Antibody side chains against a charged, tyrosine-bearing helical face

How does an antibody grip a helical surface where acids, bases, tyrosines and small residues all sit close together? An acid in the antibody may suit one target residue and repel its neighbour, and a large ring may find a partner or simply run out of room. That is the problem posed here by an ANR family transcriptional regulator from Haemophilus parahaemolyticus. The structures and the outcomes alike are computed, not measured, so real binding could turn out differently.

Target sequence: MQPLKNFTTLLESPEAYNARVRAVHLEKMAAREEKDKPRRHKLYTEAAELWEKAKALKQCADLMAYCERRKAYCLSTAALASK

The binder is an antibody Fv with a heavy chain (HC) and a light chain (LC). Residues are numbered sequentially along each chain as shown.

Starting binder, HC then LC: VH: DVQLQESGPSLVKPSQTLSLTCSVTGDSVTRHLWSWIRKFPGNRLEYMGYVLYSGTKSYNPSLKSRISITRDTSKNQYYLDLNSVTTEDTATYYCANDDYGYWGQGTLVTVSA VL: DIVLTQSPATLSVTPGNSVSLSCRASQSVFNDLHWYQQKSHESPRLLIKFIDQSLSGIPSRFSGSGSGTDFTLSINSVETEDFGMYFCQQSFFTPFTFGGGTKLEIK

Here is the predicted structure of the unmutated complex.
């Protein structure tokens, strides 16, 4: 996964970048978990926490908004898995 | 399941405000990302804007002086207002939940004198 | 605004054959590239989110791939129900944008 070069490489801390990359990794694992709904729910919930961590590290407004959208997706998809 | 349904006028006169309602069932408008998208004649799709669970909004800059997206959590609805319409605003309007990828059935709005 | 260029505009295929639909972004959109299907007289249906994550209930013959600016929707062994319009959409840069679409039709 490549860092975003336009503005995020100048404004994104290593910790925020690592949280984003790990969140995406958990999302990919969750997407492949079709049978174990509790595990799928857990993976998306953990990804949402990492998006919140990335947002809280005070990035530029665009990146914070992006993290907020990604968190919303993870929580929405976790809710589908918990039914 | 989550369902979305657009409602509002099918005919609006130029210079008036187009107002549409999206009624949501099966989930809360206080969660997720809720959007308005329109399809012009000729199959061109335009993302108009969204409201996020947090209340954060984003509007397409081509529309930002004319567009407003609001929600009413007690009715579980969200709304599109598009001011000062012209015939170029004739399109099918959809409300959508981007997170699940669910769209309403769409409502054709014609702007004509 | 990010331009998404889809090619070809029309793709004619005999059922049973496999196809690939292309979407090219004017700049990198990270992994925020999604694919929709729209059949005549229906609303768009999300097939794949974030390049390669299929939605629940989407047939396994649909798959996505790509990175950076070049993305592909693949349909293995096309069925007659698959004919219609396919759109890519990016959600990294605001405003979000759609591609112009590829029409998949019977040969």
């Amino acid at each position: 996964m490549q860092p975003l070069k336009n503005f995020t490489t100048l404004l994104e801390s290593p910790e925020a970048y690592n949280a984003r990359v790990r969140a995406v990794h958990l999302e990919k694992m969750a997407a492949r978990e079709e049978k174990d709904k509790p595990r799928r729910h857990k993976l998306y919930t953990e990804a949402a926490e990492l998006w919140e961590k990335a947002k809280a590290l005070k990035q530029c407004a665009d990146l914070m908004a992006y993290c907020e959208r990604r968190k919303a997706y993870c929580l929405s998809t976790a809710a589908l898995a918990s039914k | 399941d989550v369902q979305l349904q657009e409602s509002g006028p099918s005919l609006v006169k130029p210079s008036q405000t187009l107002s549409l309602t999206c009624s949501v069932t099966g989930d809360s408008v206080t969660r997720h990302l809720w959007s308005w998208i329109r399809k012009f004649p000729g199959n061109r799709l335009e993302y108009m804007g969204y409201v996020l669970y947090s209340g954060t909004k984003s509007y397409n800059p081509s529309l930002k002086s004319r567009i407003s997206i609001t929600r009413d959590t007690s009715k579980n609805q969200y709304y599109l207002d598009l001011n000062s319409v012209t015939t170029e605003d004739t399109a099918t309007y959809y409300c959508a939940n981007d997170d699940y990828g669910y769209w309403g059935q769409g409502t054709l709005v014609t702007v004509s004198a | 605004d990010i331009v998404l260029t889809q090619s070809p505009a029309t793709l004619s295929v005999t059922p049973g054959n496999s196809v690939s639909l292309s979407c090219r972004a004017s700049q990198s959109v990270f992994n925020d590239l999604h694919w929709y299907q729209q059949k005549s007289h229906e609303s768009p249906r999300l097939l794949i989110k974030f390049i390669d994550q299929s939605l629940s209930g989407i047939p396994s013959r649909f798959s996505g791939s790509g990175s950076g600016t070049d993305f592909t929707l693949s349909i293995n062994s096309v069925e007659t129900e698959d004919f219609g319009m396919y759109f890519c959409q990016q959600s990294f840069f605001t405003p979000f944008t759609f591609g112009g679409g590829t029409k998949l039709e019977i040969k």

On the target, E68, R69, R70, Y73 and S76 lie at the centre of the site. Each step below makes two replacements in the working design, the best design so far.

What happens when a ring grows and a small polar residue gains a charge? The replacements are LC F50W in CDR-L2, where F50 lies against the target's R70 and Y73, and LC S91D in CDR-L3, where the backbone of S91 hydrogen-bonds to R69. The pair scores below the working design, which stays as it was. W50 still meets R70 and Y73, and D91 keeps the backbone bond. The binder shifts, and HC D99 loses its contacts with S76, but nothing at the two replaced positions explains the drop.

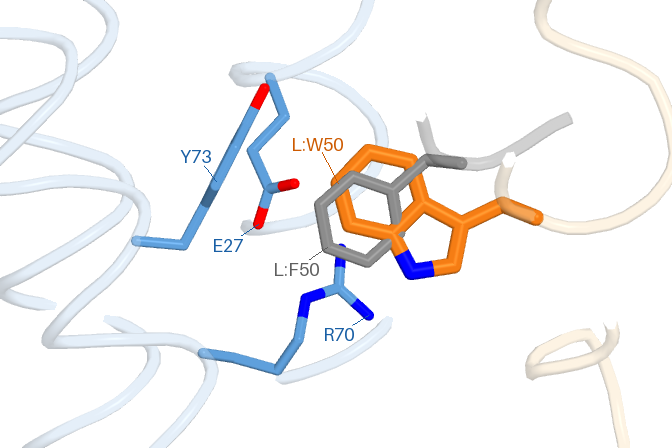
LC F50W near the target's E27, R70 and Y73, with the old side chain in gray, the new one in orange and the target in blue. Only one of the repeated predictions is pictured each time, with dashes for its possible hydrogen bonds; the text counts only contacts that most of the models share.

Can the loops take an acid on one side and a ring on the other? HC S54 in CDR-H2 hydrogen-bonds to the target's E68, and LC Q53 in CDR-L2 rests against A31. The replacements are HC S54D and LC Q53F. Together they score far below the working design, which is kept. The model finds no dependable placement, so there are no new contacts to read. One likely cost is D54's negative charge, introduced where S54 had met the acidic E68.

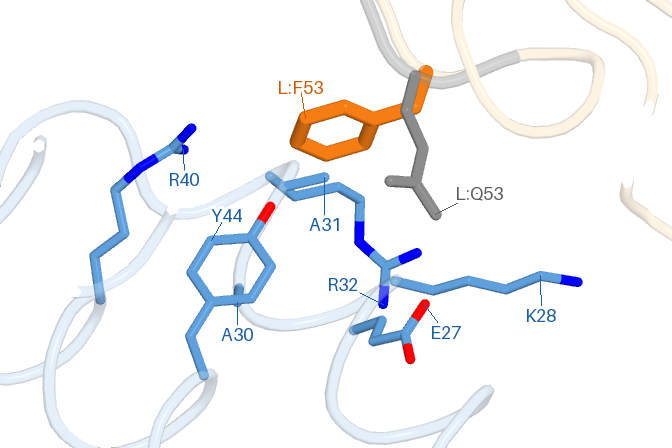
LC Q53F laid onto the earlier design's pose, near the target's A31, Y44 and neighbouring residues.

Suppose a ring is added at one edge and another is removed from the middle. HC R31 in CDR-H1 only grazes A79, while LC F96 in CDR-L3 lies against R69. What do HC R31W and LC F96Q do? The score is about level with the working design, and neither replacement is carried forward. W31 now covers S76 and A79, while Q96 has only marginal contact with R69. As the binder shifts, HC D99 pairs with R70 and HC S54 loses its bond to E68. Gains and losses may roughly cancel.

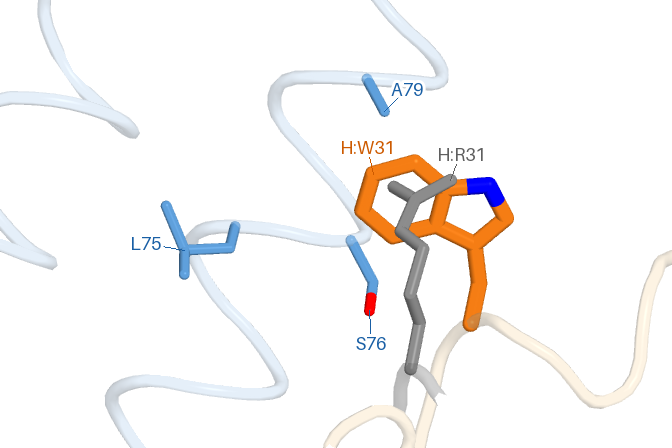
HC R31W near the target's L75, S76 and A79.

What if position 54 loses its hydroxyl while position 96 takes a larger ring? HC S54 still bonds to E68 and LC F96 still rests on R69 when HC S54A and LC F96W are made. The result is far below the working design, which remains in place. Again no trustworthy pose emerges. Alanine's side chain cannot replace the serine's hydrogen bond, but the previous step lost that bond without a fall, so this is at best part of the reason.

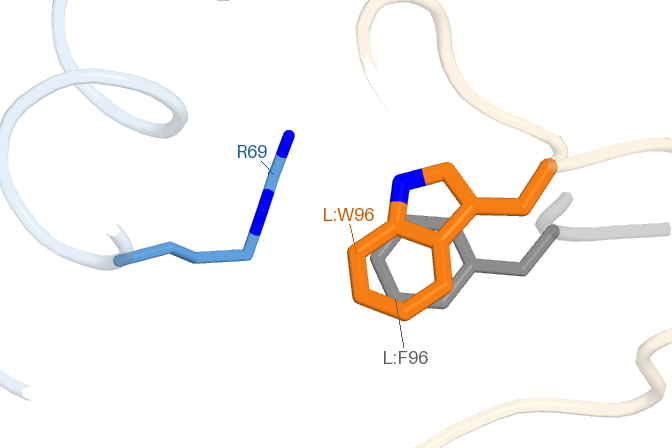
LC F96W near the target's R69.

Do two conservative replacements pass unnoticed? HC L33I reshapes a greasy side chain in CDR-H1 that lies on R69. LC K49R keeps the positive charge of a framework residue that rests on Y73. This step scores below the working design, and both replacements are dropped. I33 hardly reaches R69. R49 still meets Y73 but now sits close to R70, and that pairing of like charges probably costs something.

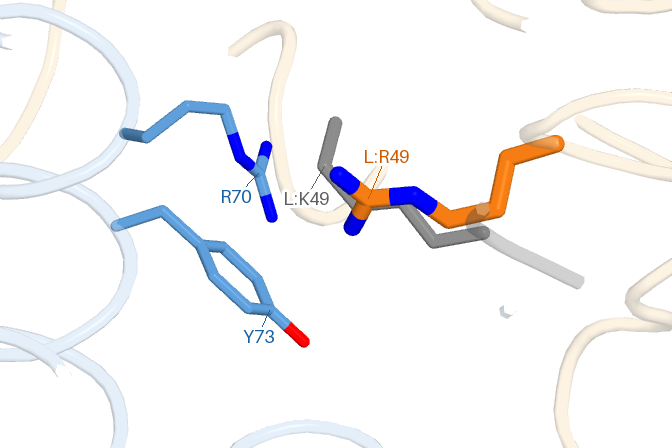
LC K49R near the target's R70 and Y73.

Next, consider two neighbours in CDR-L1. LC F30 lies against M1, L4 and Y66, and LC N31 hydrogen-bonds to R70. What do LC F30W and LC N31D change? They score above the working design, so W30 and D31 are carried forward. W30 rests on R20 and Y66, while D31 makes only slight contact with V24. Nearby, LC D52 forms a salt bridge with K28, and LC Q53 gains contact with E27 and a hydrogen bond to Y73. The larger aromatic surface of W30 may help, though the two replacements cannot be separated.

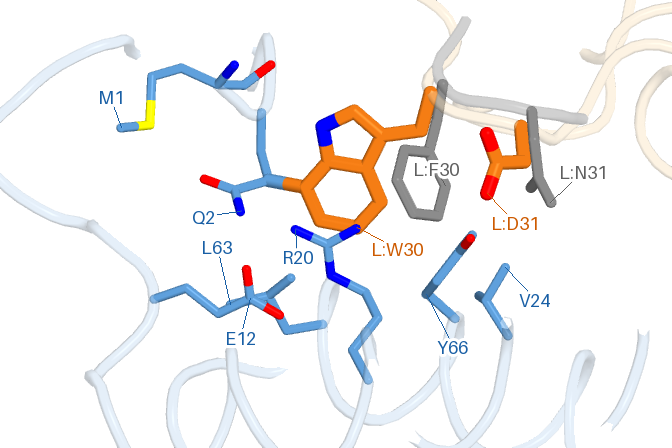
LC F30W and N31D near the target's R20, V24, L63 and Y66.

How much does a ring matter at LC position 50? F50 still covers R70 and Y73, and HC T56 in CDR-H2 hydrogen-bonds to E68. The replacements are HC T56S and LC F50L. They fall below the working design, which stays unchanged. S56 keeps its bond and L50 keeps both contacts, but LC D52 loses its salt bridge with K28. Leucine gives up the aromatic ring, yet F50W kept one and its step also fell, so aromaticity alone is not the answer.

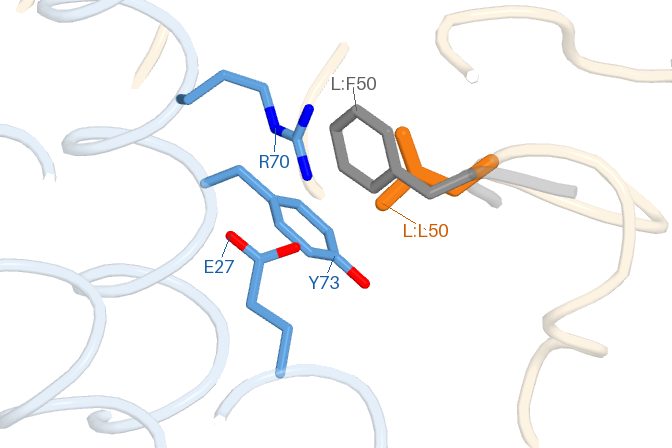
LC F50L near the target's E27, R70 and Y73.

Can LC position 53 do without polarity while position 92 takes a bigger ring? In the working design, Q53 touches E27 and A31 and bonds to Y73, while the backbone of F92 in CDR-L3 bonds to R69. With LC Q53V and LC F92W, the score drops below the working design, and neither is kept. V53 retains only A31. W92 reaches L4, N6 and Y66, but the bond to R69 is gone and W30 loses Y66. Valine's inability to hydrogen-bond through its side chain may contribute.

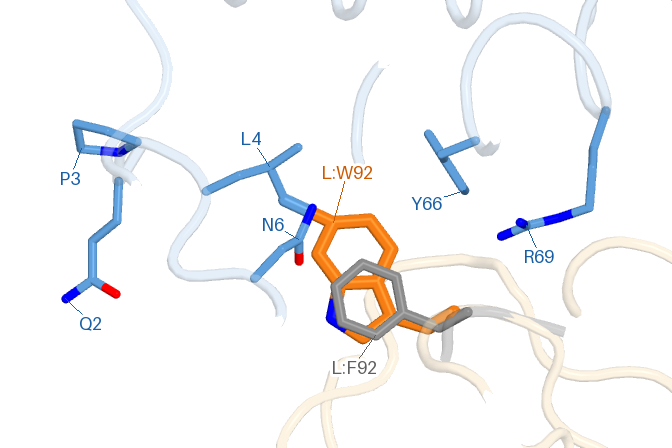
LC F92W near the target's L4, N6, Y66 and R69.

What if the tryptophan at LC 30 becomes a base? W30 rests on R20 and Y66, and LC F96 on R69. The replacements are LC W30R and LC F96H. This pair lands far below the working design, which holds its place. H96 still meets R69, but R30 sits beside R20 and no longer contacts Y66. Repulsion between the two arginines is a plausible cause.

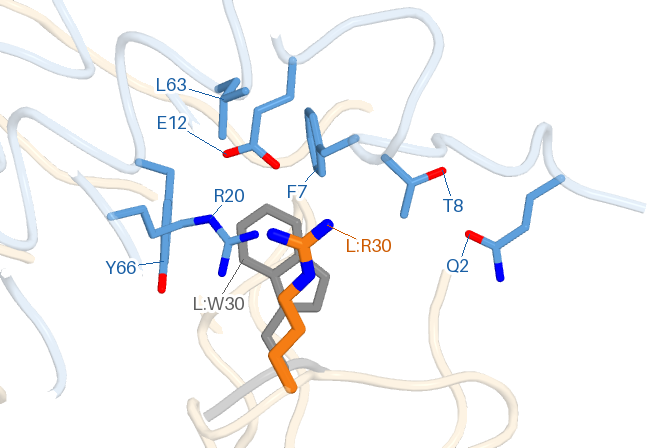
LC W30R near the target's R20, L63 and Y66.

Would a base at HC 54 pair with the acidic E68? HC S54R tests that where serine hydrogen-bonds to E68. Alongside it comes LC F93D, replacing a CDR-L3 ring that touches L4 and K5. The outcome is far below the working design, and both replacements are discarded. The model offers no reliable arrangement to inspect. Opposite charges should attract at position 54, so simple charge matching does not explain the result.

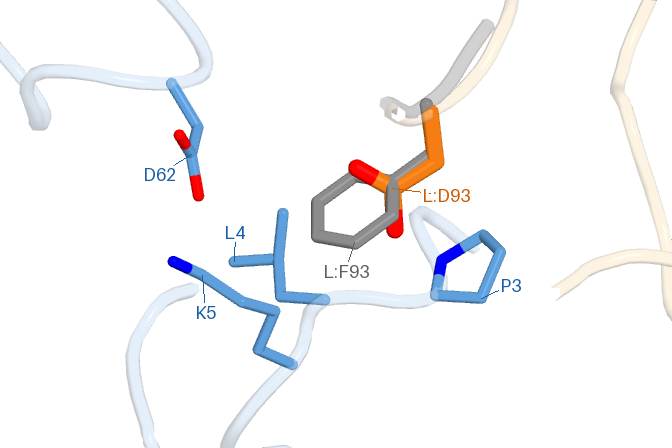
LC F93D laid onto the earlier design's pose, near the target's L4, K5 and D62.

What does a single negative charge contribute at LC 32? D32 in CDR-L1 contacts Y66, bonds to it and forms a salt bridge with R70. HC L33, still lying on R69, changes at the same time: the replacements are HC L33Y and LC D32N. They score below the working design, which does not change. Y33 keeps R69 and N32 keeps Y66, but the salt bridge disappears, as do the bonds from HC S54 and T56 to E68. Losing the charge that paired with R70 is a likely part of the cost.

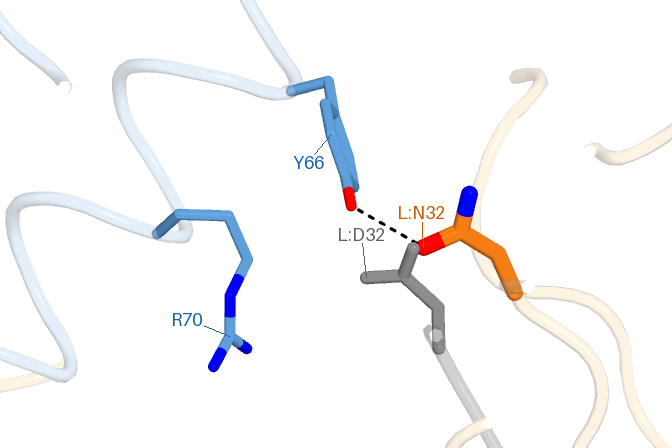
LC D32N near the target's Y66 and R70.

Now an acid gives way to a ring in CDR-H3. HC D99 touches A72, Y73 and S76 and bonds to S76, while the backbone of LC S91 bonds to R69. What follows from HC D99Y and LC S91G? The score rises above the working design, and Y99 and G91 are carried forward. Y99 lies against Y73, while G91 scarcely meets Y66 and R69. The binder shifts: HC Y53 bonds to E68 and HC Y100 to T77, though HC L33 and L52 lose R69. An aromatic partner for Y73 may help, but the shift and the second replacement blur the credit.

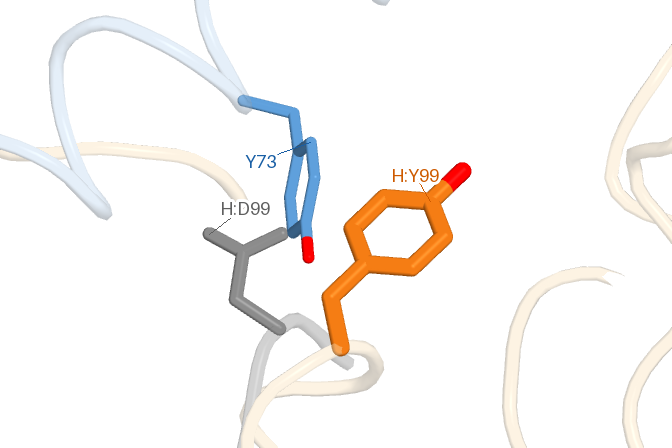
HC D99Y near the target's Y73, with the old binder laid onto the new pose.

Can smaller greasy residues stand in for the light chain's rings? W30 now bonds to T8 and covers T8, E12, R20, L63 and Y66. F92 touches T8 and Y66, with its backbone bonded to R69. The replacements are LC W30V and LC F92I. They score far below the working design, which is retained. I92 keeps Y66 and the backbone bond, but V30 reaches only L10. Valine's much smaller side chain probably cannot replace the tryptophan's broad contact.

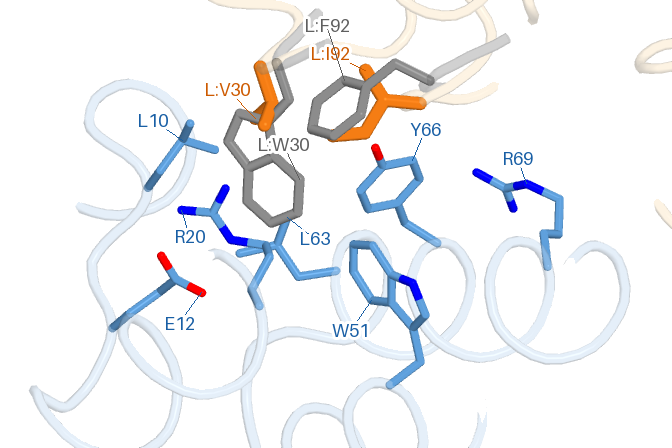
LC W30V and F92I near the target's L10, R20, L63, Y66 and R69.

What if two CDR-2 loops lose their bulky side chains? HC L52 has only slight contact with R69, whereas LC F50 rests on R70 and Y73. HC L52G and LC F50P are made together. The result is far below the working design, and neither goes forward. Neither G52 nor P50 holds a lasting contact with the target, and HC Y53 loses its bond to E68. The lost side-chain bulk likely matters, most visibly at F50.

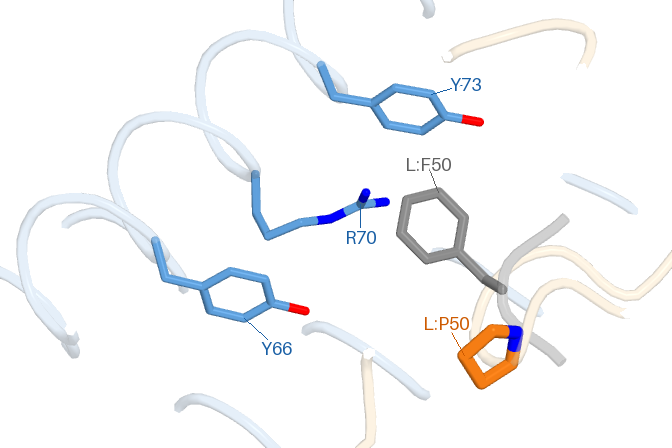
LC F50P near the target's Y66, R70 and Y73.

Does the length of an acid matter at LC 31? D31 now contacts V24 and forms a salt bridge with R70, while LC F93 touches D62 and L63. The replacements are LC D31E and LC F93L. The score is essentially unchanged, so the working design keeps D31 and F93. E31 preserves both the V24 contact and the salt bridge, and L93 keeps D62 but not L63. Keeping the negative charge may explain why so little changes.

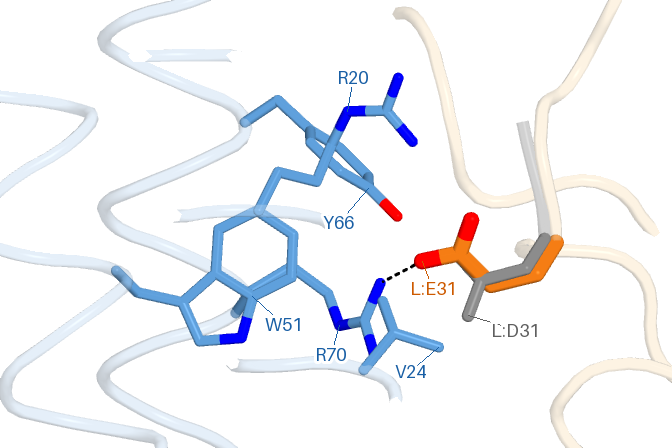
LC D31E near the target's V24, Y66 and R70.

Two aromatic residues on the heavy chain come next. H32 in CDR-H1 touches S76. Y100 in CDR-H3 spans Y73, S76, T77 and L80, with hydrogen bonds to T77 and to the backbone of Y73 and T77. What happens with HC H32Y and HC Y100H? They score above the working design, and Y32 and H100 are carried forward. Y32 reaches A72, Y73 and S76. H100 covers the same four residues as before but trades the earlier bonds for one to S76. Tyrosine's larger ring at position 32 may help, though the step does not isolate it.

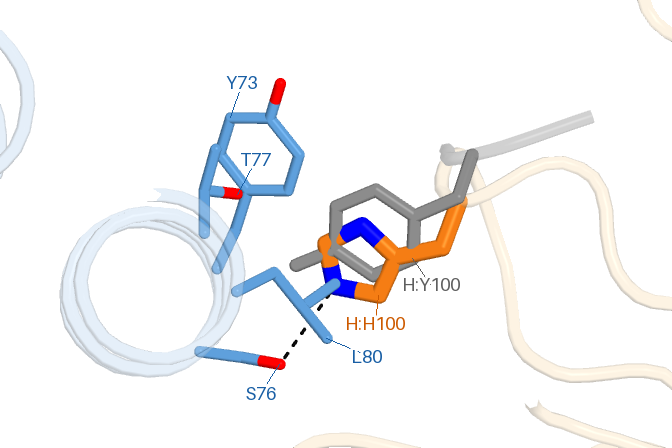
HC Y100H near the target's Y73, S76, T77 and L80.

Does HC Y32 need its hydroxyl, and does LC D31 need its side chain? Y32 rests on A72, Y73 and S76, and D31 pairs with R70 and touches V24. With HC Y32F and LC D31G, the score falls below the working design, which stands. F32 keeps all three contacts, whereas G31 holds none and LC K49 loses Y73. The missing charge opposite R70 is the clearer suspect.

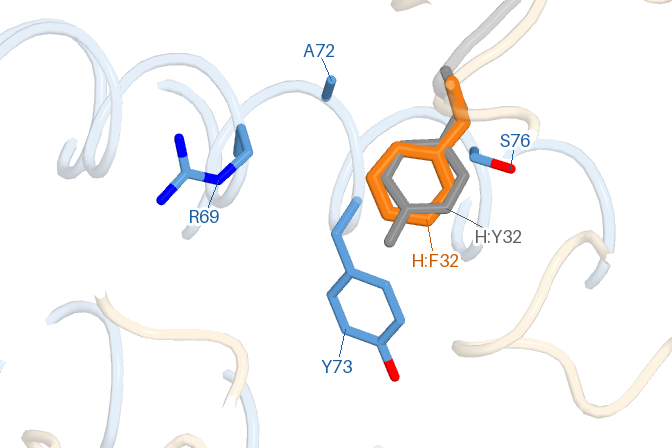
HC Y32F near the target's R69, A72, Y73 and S76.

Finally, what if the charge at LC 31 is reversed? D31 still pairs with R70, and framework K49 contacts Y73 and bonds to it. The replacements are LC D31K and LC K49W. Together they score far below the working design, and both are rejected. No confident placement results. A lysine where an acid had met R70 would probably be repelled, but the loss of K49 may matter too.

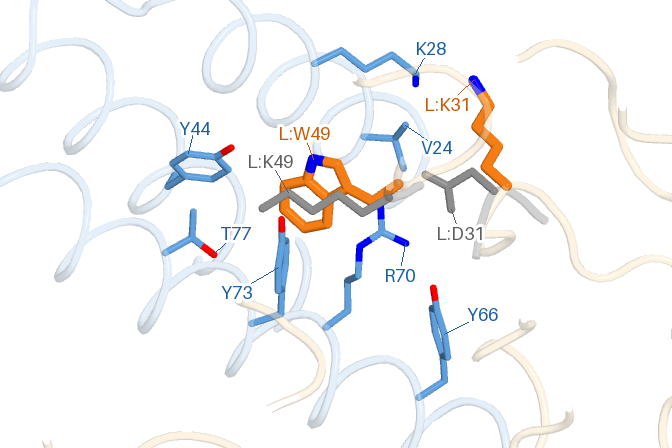
LC D31K and K49W laid onto the earlier design's pose, near the target's V24, R70 and Y73.

The best design overall is therefore the one carrying HC H32Y, D99Y and Y100H with LC F30W, N31D and S91G. It scores far above the start, and its predicted interface is confident.

Final design, HC then LC: VH: DVQLQESGPSLVKPSQTLSLTCSVTGDSVTRYLWSWIRKFPGNRLEYMGYVLYSGTKSYNPSLKSRISITRDTSKNQYYLDLNSVTTEDTATYYCANDYHGYWGQGTLVTVSA VL: DIVLTQSPATLSVTPGNSVSLSCRASQSVWDDLHWYQQKSHESPRLLIKFIDQSLSGIPSRFSGSGSGTDFTLSINSVETEDFGMYFCQQGFFTPFTFGGGTKLEIK

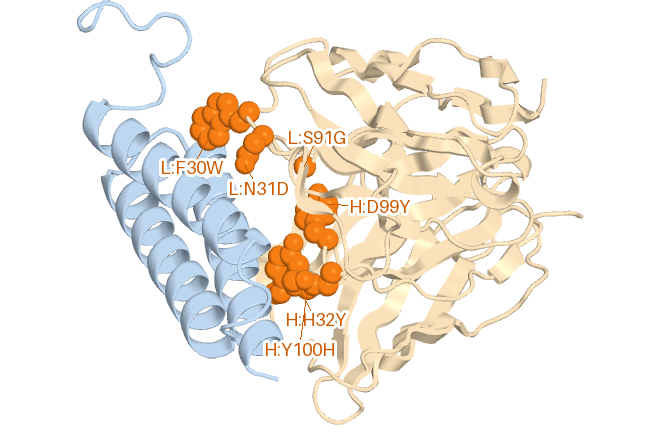
The whole final complex, with the target in pale blue, the binder in pale orange and the side chains that differ from the start as orange spheres.

What, then, does this target want from a binder? Every step pairs two replacements, so these are leanings, not isolated effects. The predictions favor a broad aromatic residue at LC 30, set against R20, L63 and Y66; arginine and valine there both come with large falls. They favor an acid at LC 31 facing R70, where aspartate and glutamate look interchangeable, while glycine and lysine accompany losses. Keeping the acid at LC 32 also looks sensible.

Around Y73 and S76, the predictions favor tyrosine at HC 32 and 99 and histidine at HC 100. They also favor keeping phenylalanine at LC 50 and lysine at LC 49, since every replacement tried at either position comes with a lower score. HC S54, beside E68, is best left alone: aspartate, alanine and arginine all accompany large falls, for reasons the contacts do not settle. HC Y50, which bonds to R69, is never changed, so its importance remains untested. Above all, avoid placing a new positive charge beside R20 or R70, or stripping away the side chains that cover Y66 and Y73.